A nanobody against a polymerase beta nucleotidyltransferase domain

The starting design is a 124-residue nanobody that lies against its target chiefly through CDR3, with help from CDR1 and the framework. The target is a polymerase beta nucleotidyltransferase domain-containing protein from the PVC group.

Target: MSVNLDKLPQAVEALVRLGARRVILFGSAAECPEKANDIDLAVEGIPDSRILDADVELMKILECPFDLVSRDMSPRFYDIVRDYGRVLHG

Starting nanobody: QVQLQESGGGLVQAGGSLKLSCTASGLISSISYMGWFRQIARKKREFVASINTIDGSTNYLDSVKGRFIISRDDAKNTLYLQMNSLKPEDTAVYYCAAVTREPTDDGYRSRMYWGQGTQVTVSS

The predicted pose of the binder on its target:
């Protein structure tokens, strides 16, 4: 299943409404969109209590498989992704 | 990993009903949301319904609200979609989806999984 990046701006907007100060695209969608099977996103600023809301919004908007990493939930993994990912917001 | 297996699709006349099932296996304790999407021929997949597996709250696509009911049997790890008052416009491949909250070395990440789909055809 190939991914559709047309909804990515909409997804970023939803994450920002939930508190995201930074949104990073990483993984294959950032490096080679034509071959990507999912959309990998990392965020900072969304509190833990709202991560499930972010999951639901991404599920509704992206219409494809996704991974979501939060700095608050996985700070070391987030720092790695921030060094290599493509900043979409912040 | 989570595996999802849909069943219950078929051919039904307009105004009829069908009940879809989706059985989850694998790392099922990490599932935080389950839902249904559909793909109408030559169109993108669209969200149909979701359920939060922790608090039971639900969301629906406006056009199916009142006609479709999402539910879950925790003991069977099975998600259902009761589809009533079916219309030809509901004809689609229906996909089960799950979002997990999976552990990492220092926290958690969200990951989404899909089933293979089940065809629903509503004749006029």
């Amino acid at each position: 299943m190939s991914v559709n990046l047309d909804k990515l701006p909409q997804a970023v907007e939803a994450l920002v409404r939930l508190g995201a100060r930074r949104v990073i695209l990483f993984g294959s969608a950032a490096e080679c969109p034509e071959k990507a099977n999912d959309i990998d996103l990392a965020v900072e600023g969304i509190p833990d209590s709202r991560i499930l809301d972010a999951d639901v919004e991404l599920m509704k908007i992206l219409e494809c498989p996704f991974d979501l990493v939060s700095r608050d939930m996985s700070p070391r993994f987030y720092d790695i992704v921030r060094d290599y990912g493509r900043v979409l917001h912040g | 990993q989570v595996q999802l297996q849909e069943s219950g699709g078929g051919l039904v006349q307009a105004g009829g009903s069908l009940k879809l099932s989706c059985t989850a296996s694998g790392l099922i304790s990490s599932i935080s949301y389950m839902g249904w999407f559909r793909q109408i021929a030559r169109k993108k997949r669209e969200f149909v319904a979701s359920i939060n597996t922790i608090d039971g709250s639900t969301n629906y696509l406006d056009s199916v609200k009142g006609r479709f009911i999402i539910s879950r049997d925790d003991a069977k790890n099975t998600l259902y979609l009761q589809m009533n008052s079916l219309k030809p416009e509901d004809t689609a491949v229906y996909y089960c989806a799950a979002v997990t909250r999976e552990p990492t070395d220092d926290g958690y990440r969200s990951r989404m999984y899909w089933g293979q789909g089940t065809q629903v055809t509503v004749s006029s």

Numbering runs sequentially along each chain, without an antibody scheme. The nanobody's CDR3 pairs its backbone with the target strand at Phe66 and Leu68, and reaches target Met73, Ser74 and Arg76. Nanobody Tyr33, Phe37, Phe47 and Val99 cover a target helix bearing Asp55, Val56, Met59 and Lys60.

However believable they look, all structures and binding effects here are computed, not measured. Each mutant is compared with the template, the best design so far.

1. Together, p.Gly107Asp and p.Ser110Trp in CDR3 are predicted to diminish binding sharply. In the template, Gly107 only grazes target Met73 and Ser74, while Ser110 hydrogen-bonds to target Asp55 and pairs backbones with Leu68. The mutant has no reliable pose. Tryptophan may be too large for the serine's place, though either swap could be responsible.

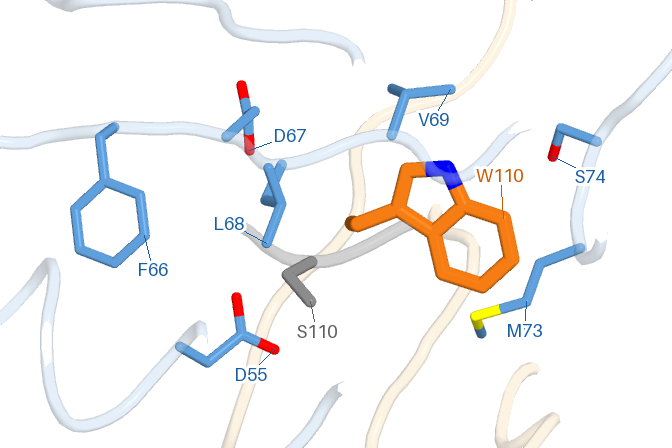
The p.Ser110Trp swap near target Asp55 and Leu68, with the old side chain gray, the new one orange and target residues blue. In every panel, a dashed line is a polar contact in that particular model; the text counts only contacts that most of the models share.

2. The CDR3 pair p.Asp106Pro and p.Arg111Trp is predicted to be damaging. Asp106 normally hydrogen-bonds to the backbone of target Arg76, and Arg111 forms a salt bridge with target Asp67. Neither replacement carries the charge for its job, which may be why the mutant cannot be placed with confidence.

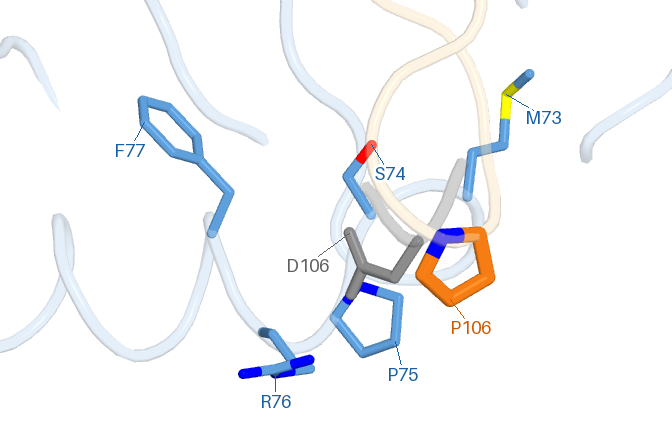
The p.Asp106Pro swap beside target Ser74, Pro75 and Arg76.

3. Combining p.Gly107His with p.Arg109Trp is predicted to diminish binding. This puts a ring where CDR3 had no side chain and removes Arg109's salt bridge to target Asp67. The pose becomes uncertain, so we cannot separate crowding from the loss of charge.

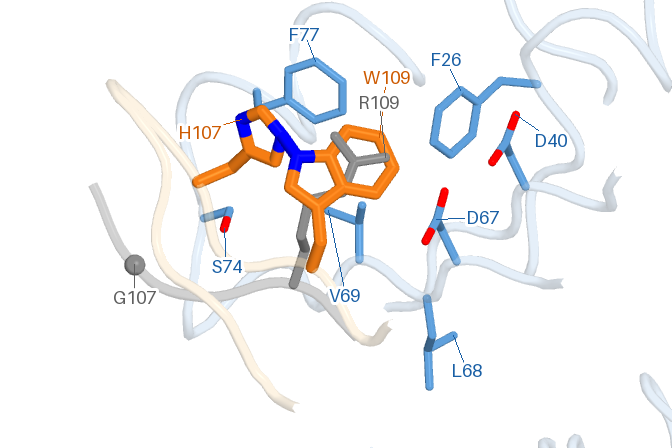
The p.Arg109Trp and p.Gly107His swaps among target Asp67, Val69, Ser74 and Phe77.

4. With p.Asp106Val and p.Tyr108Leu, the predicted effect is damaging, and no dependable pose emerges. The template's Tyr108 holds target Met73 and Ser74 through its backbone, which leucine could in principle do too. Valine, however, cannot reproduce the aspartate's side-chain hydrogen bonding, making it the likelier suspect.

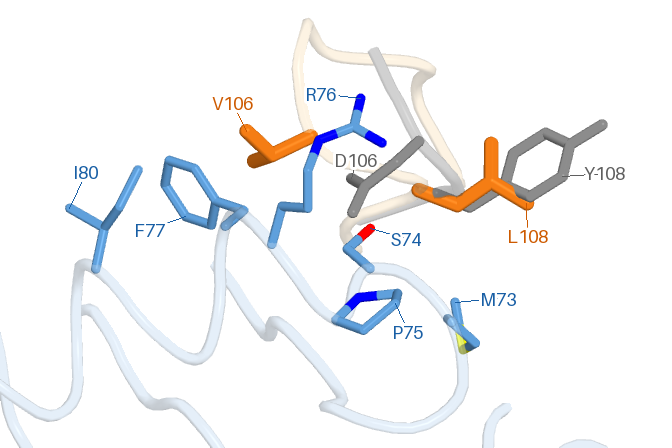
The p.Asp106Val and p.Tyr108Leu swaps, laid onto the template's pose near target Met73, Ser74 and Arg76.

5. Two CDR3 swaps, p.Val99Trp and p.Ser110Phe, are together predicted to diminish binding. Val99 nestles against target Asp55, Met59 and Phe66, and Ser110 bonds to that same aspartate. Large rings probably overfill this shared space, although the mutant's placement is too doubtful to show it.

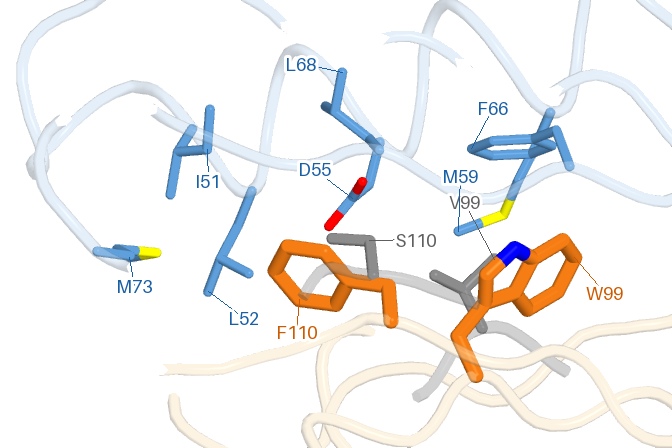
The p.Ser110Phe and p.Val99Trp swaps near target Asp55, Met59, Phe66 and Leu68.

6. On its own, p.Asn59Glu in CDR2 is predicted to be damaging. The template's Asn59 has no steady contact with the target, yet the mutant lacks a trustworthy pose. The contacts do not explain this.

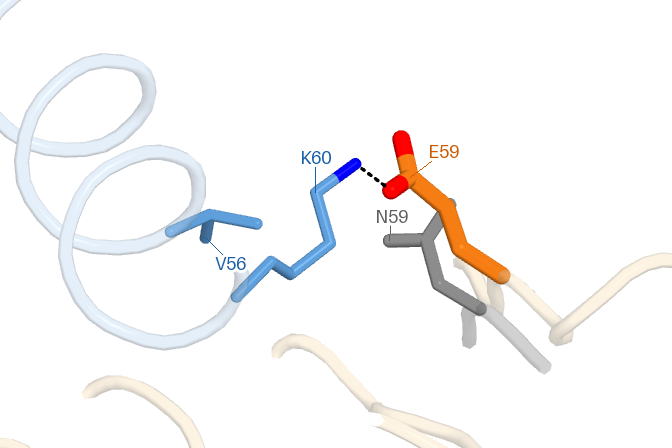
The p.Asn59Glu swap near target Val56 and Lys60.

7. The single swap p.Asp106Ile is predicted to diminish binding, with the pose left unresolved. Here we can pin the effect on one CDR3 position. Target Arg76 lies near the start of a helix, where exposed backbone NH groups typically welcome a carboxylate, and isoleucine offers them no partner.

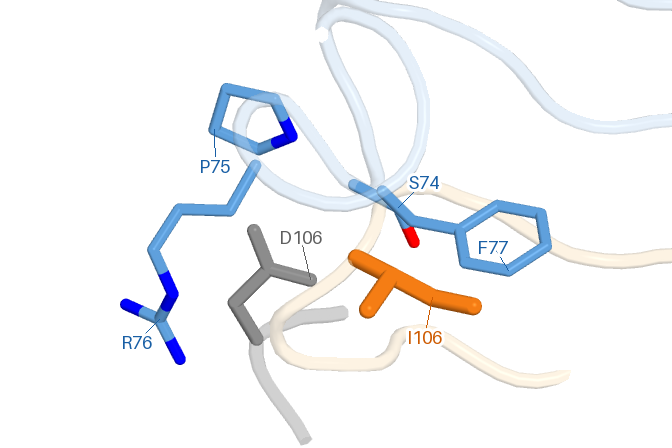
The p.Asp106Ile swap, overlaid on the template's pose beside target Ser74, Arg76 and Phe77.

8. Pairing p.Asp106Gln with p.Arg111Trp is predicted to be severely damaging. Glutamine is polar, but longer than aspartate and neutral, while tryptophan gives up the salt bridge to target Asp67. No credible pose remains, and the two CDR3 losses cannot be weighed separately.

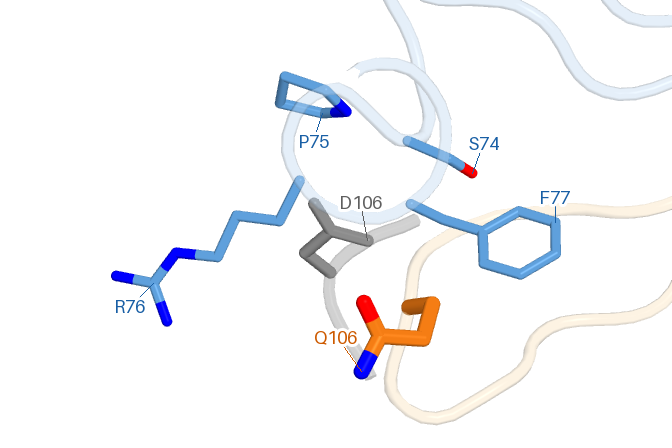
The p.Asp106Gln swap next to target Ser74, Pro75, Arg76 and Phe77.

9. The swaps p.Arg101Leu and p.Tyr108Phe are predicted to be tolerated, leaving binding about the same. In CDR3, Leu101 merely brushes target Met73, as the arginine did. Phe108 keeps the backbone bond to target Ser74 and trades the one to Met73 for side-by-side contact. The tyrosine hydroxyl seems dispensable, but without a gain the template stays.

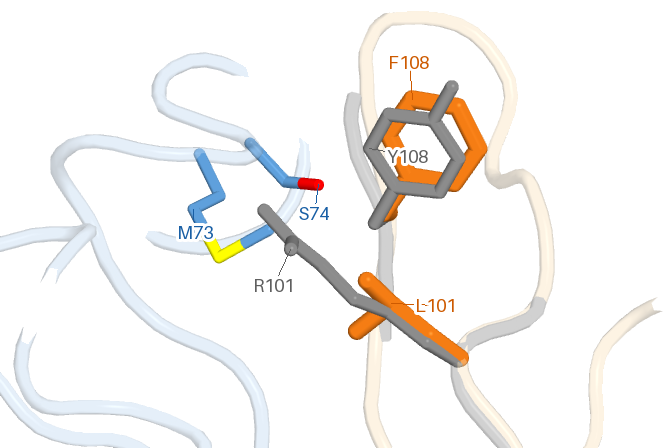
The p.Tyr108Phe and p.Arg101Leu swaps by target Met73 and Ser74.

10. By itself, p.Ser110Leu is predicted to diminish binding greatly. Leucine lacks a hydroxyl for target Asp55, and its bulk may push CDR3 away from the backbone of target Leu68. The mutant finds no settled pose, as with the aromatic replacements at this position.

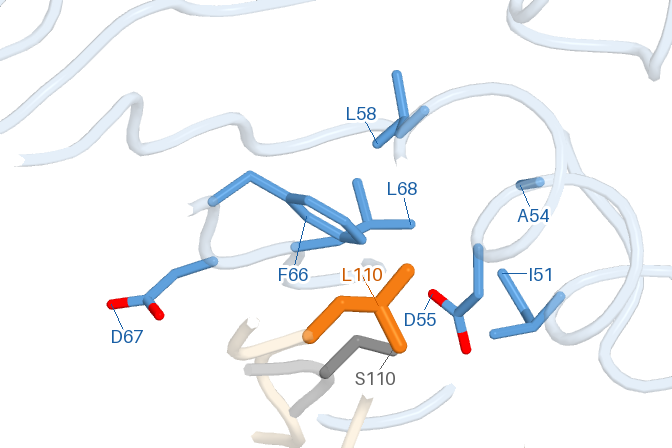
The p.Ser110Leu swap, superimposed on the template's pose near target Ile51, Asp55 and Leu68.

11. Making p.Tyr33Lys in CDR1 along with p.Val99Tyr in CDR3 is predicted to be highly damaging. Tyr33 rests on target Leu52 and Val56, a greasy surface poorly suited to a charged lysine. Tyrosine may also crowd the valine's spot by target Met59. Without a believable pose, both remain inferences.

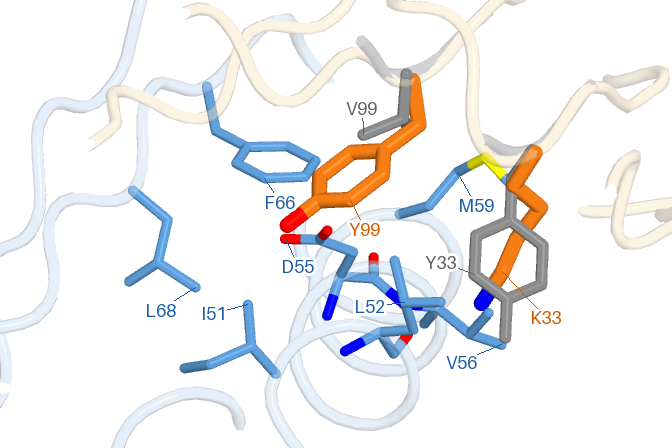
The p.Tyr33Lys and p.Val99Tyr swaps, laid onto the template's pose near target Leu52, Val56 and Met59.

12. Alone, p.Gly107Phe is predicted to diminish binding, and the placement becomes unreliable. Glycine hardly meets target Met73 and Ser74, so there is little direct contact to lose. Its small size or backbone freedom may let CDR3 turn here, which would also fit the aspartate and histidine mutants.

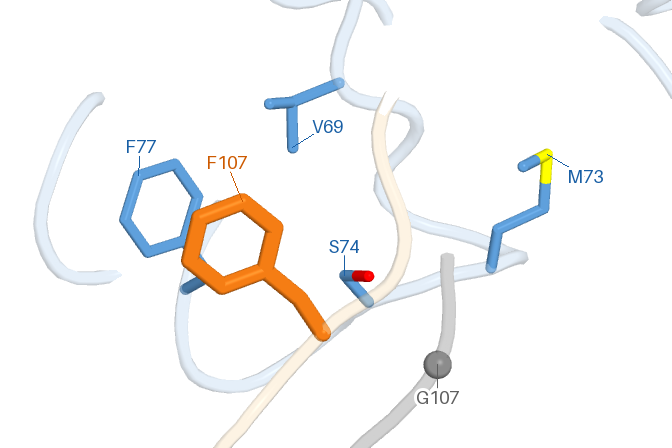
The p.Gly107Phe swap, overlaid on the template's pose near target Val69, Met73 and Phe77.

13. In CDR1, p.Ser32Thr is predicted to boost binding. Serine only skims target Leu52 and Asp55, whereas threonine, with its extra methyl, settles against Leu52. Nanobody Arg101 also gains a salt bridge to target Asp48, and either contact may contribute. This mutant becomes the template.

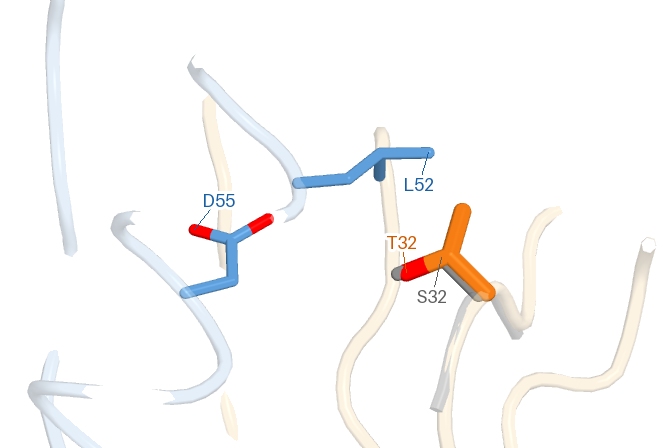
The p.Ser32Thr swap beside target Leu52 and Asp55.

14. The combination of p.Ser50Gly in CDR2 and p.Arg109Met in CDR3 is predicted to be strongly advantageous. Met109 exchanges the salt bridge to target Asp67 for close contact with Asp67 and Val69, suggesting that a flexible nonpolar chain suits this strand. Gly50 loses the serine's faint touch on target Met59, perhaps making room for nanobody Tyr33, which now reaches that methionine. Nanobody Asp106 adds a hydrogen bond to target Ser74, while Thr32 and Tyr33 ease off target Leu52, and Val99 off Phe66. Neither swap can take sole credit, and both enter the template.

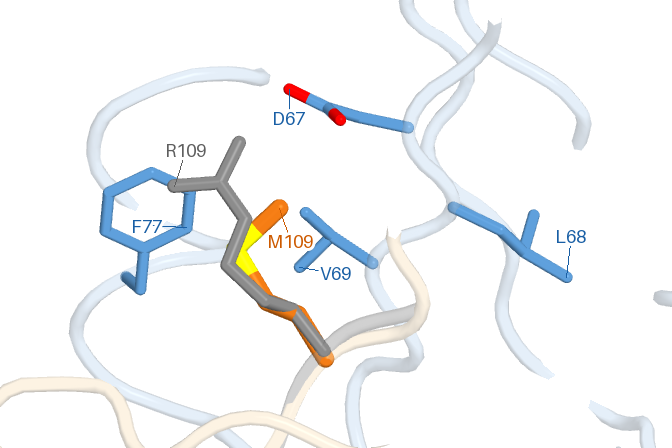
The p.Arg109Met swap against target Asp67, Leu68, Val69 and Phe77.

15. Next, p.Asp106Thr is predicted to diminish binding. The aspartate's hydrogen bonds to target Ser74 and the Arg76 backbone vanish, and threonine makes only glancing contact. Nanobody Thr104 loses its bond to Ser74 and Met109 leaves target Val69, though Tyr108 picks up a backbone bond to Ser74. Like the other replacements, threonine apparently cannot stand in for a short carboxylate.

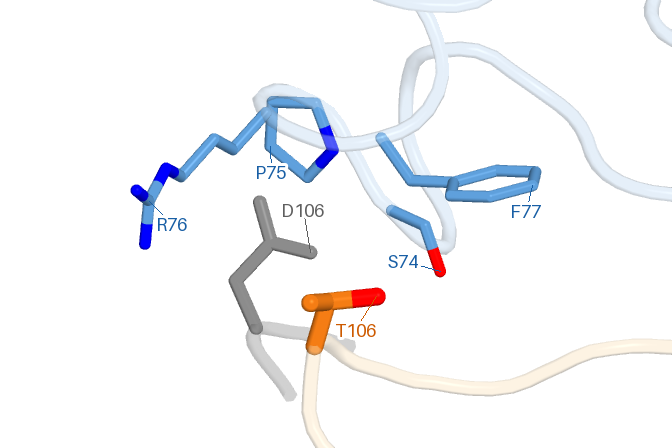
The p.Asp106Thr swap near target Ser74, Arg76 and Phe77.

16. Introduced together, p.Thr32Ser and p.Asn59Glu are predicted to boost binding. CDR1 position 32 has little contact with target Leu52 either way. In CDR2, Glu59 turns a marginal contact with target Lys60 into a salt bridge, and nanobody Asp106 gains a bond to the target's Phe77 backbone. The bridge is a tempting explanation, but this glutamate alone fared worse in mutant 6, so any benefit seems to depend on its surroundings. The template takes both swaps.

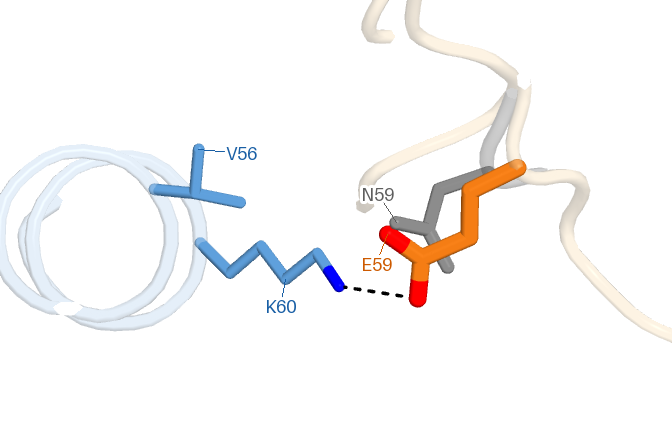
The p.Asn59Glu swap alongside target Val56 and Lys60.

17. The pair p.Tyr33Ser and p.Met112Trp is predicted to diminish binding steeply. In CDR1, Ser33 keeps target Val56 but loses Met59. In CDR3, Trp112 spreads onto target Cys64 and Pro65 but forfeits the backbone pairing with Phe66. Nanobody Thr104 and Asp106 also lose their hydrogen bonds to target Ser74. New contacts, including nanobody Ser32 with target Leu52 and Asp55, apparently do not compensate.

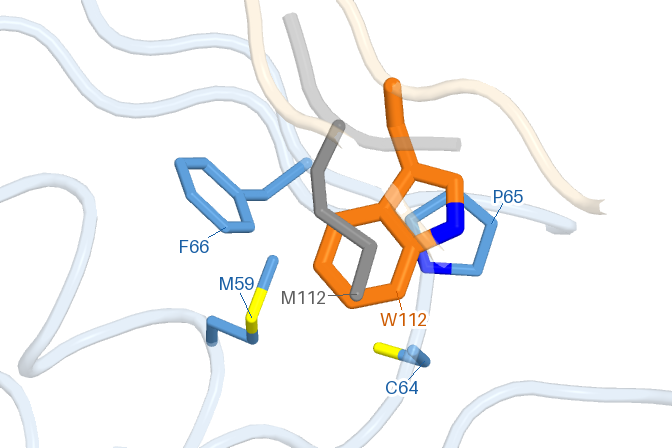
The p.Met112Trp swap among target Met59, Cys64, Pro65 and Phe66.

18. On the current template, p.Ser110Leu is predicted to be very damaging. The serine still bonds to target Asp55 and pairs with Leu68, and replacing it again leaves no convincing pose. The need for a small polar residue here seems to persist despite the changes elsewhere.

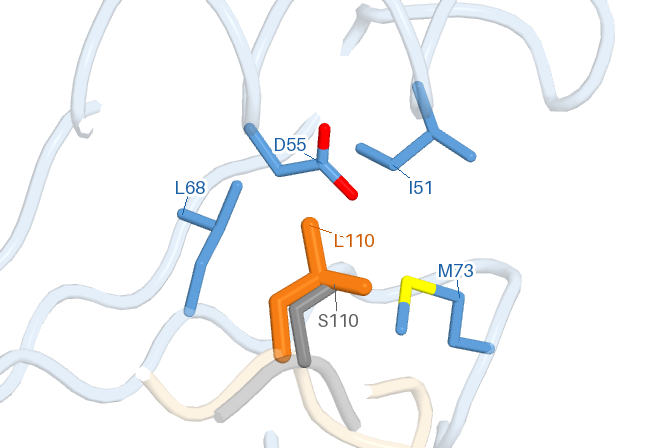
The p.Ser110Leu swap near target Ile51, Asp55, Leu68 and Met73.

The best design is mutant 16, which differs from the start by p.Ser50Gly, p.Asn59Glu and p.Arg109Met. It is predicted to bind far better than the starting nanobody, with a confidently modelled interface.

Final nanobody: QVQLQESGGGLVQAGGSLKLSCTASGLISSISYMGWFRQIARKKREFVAGINTIDGSTEYLDSVKGRFIISRDDAKNTLYLQMNSLKPEDTAVYYCAAVTREPTDDGYMSRMYWGQGTQVTVSS

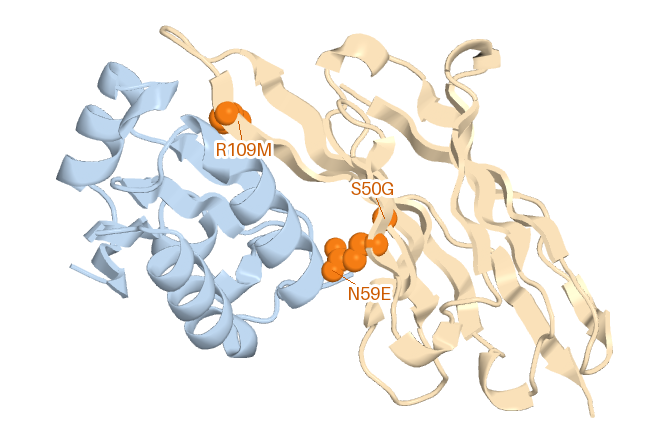
The whole final complex, with the target pale blue, the nanobody pale orange and side chains that differ from the start as orange spheres.

So what does this target want? The predictions favor a CDR3 that pairs backbones with target Phe66, Leu68 and Met73. The clearest preferences in the nanobody are a short carboxylate at 106 for target Ser74, Arg76 and Phe77, glycine at 107, and a small hydroxyl at 110 for target Asp55.

With less certainty, because these positions changed in pairs, they favor nanobody Arg111 opposite target Asp67, Met109 together with Gly50, and Tyr33, Val99 and Met112 around target Met59. Nanobody Glu59 can meet target Lys60, but appears welcome only in the later setting. Avoid bulk at nanobody positions 107 and 110 and neutral replacements at 106, and be wary of large rings at 99, 109, 111 and 112.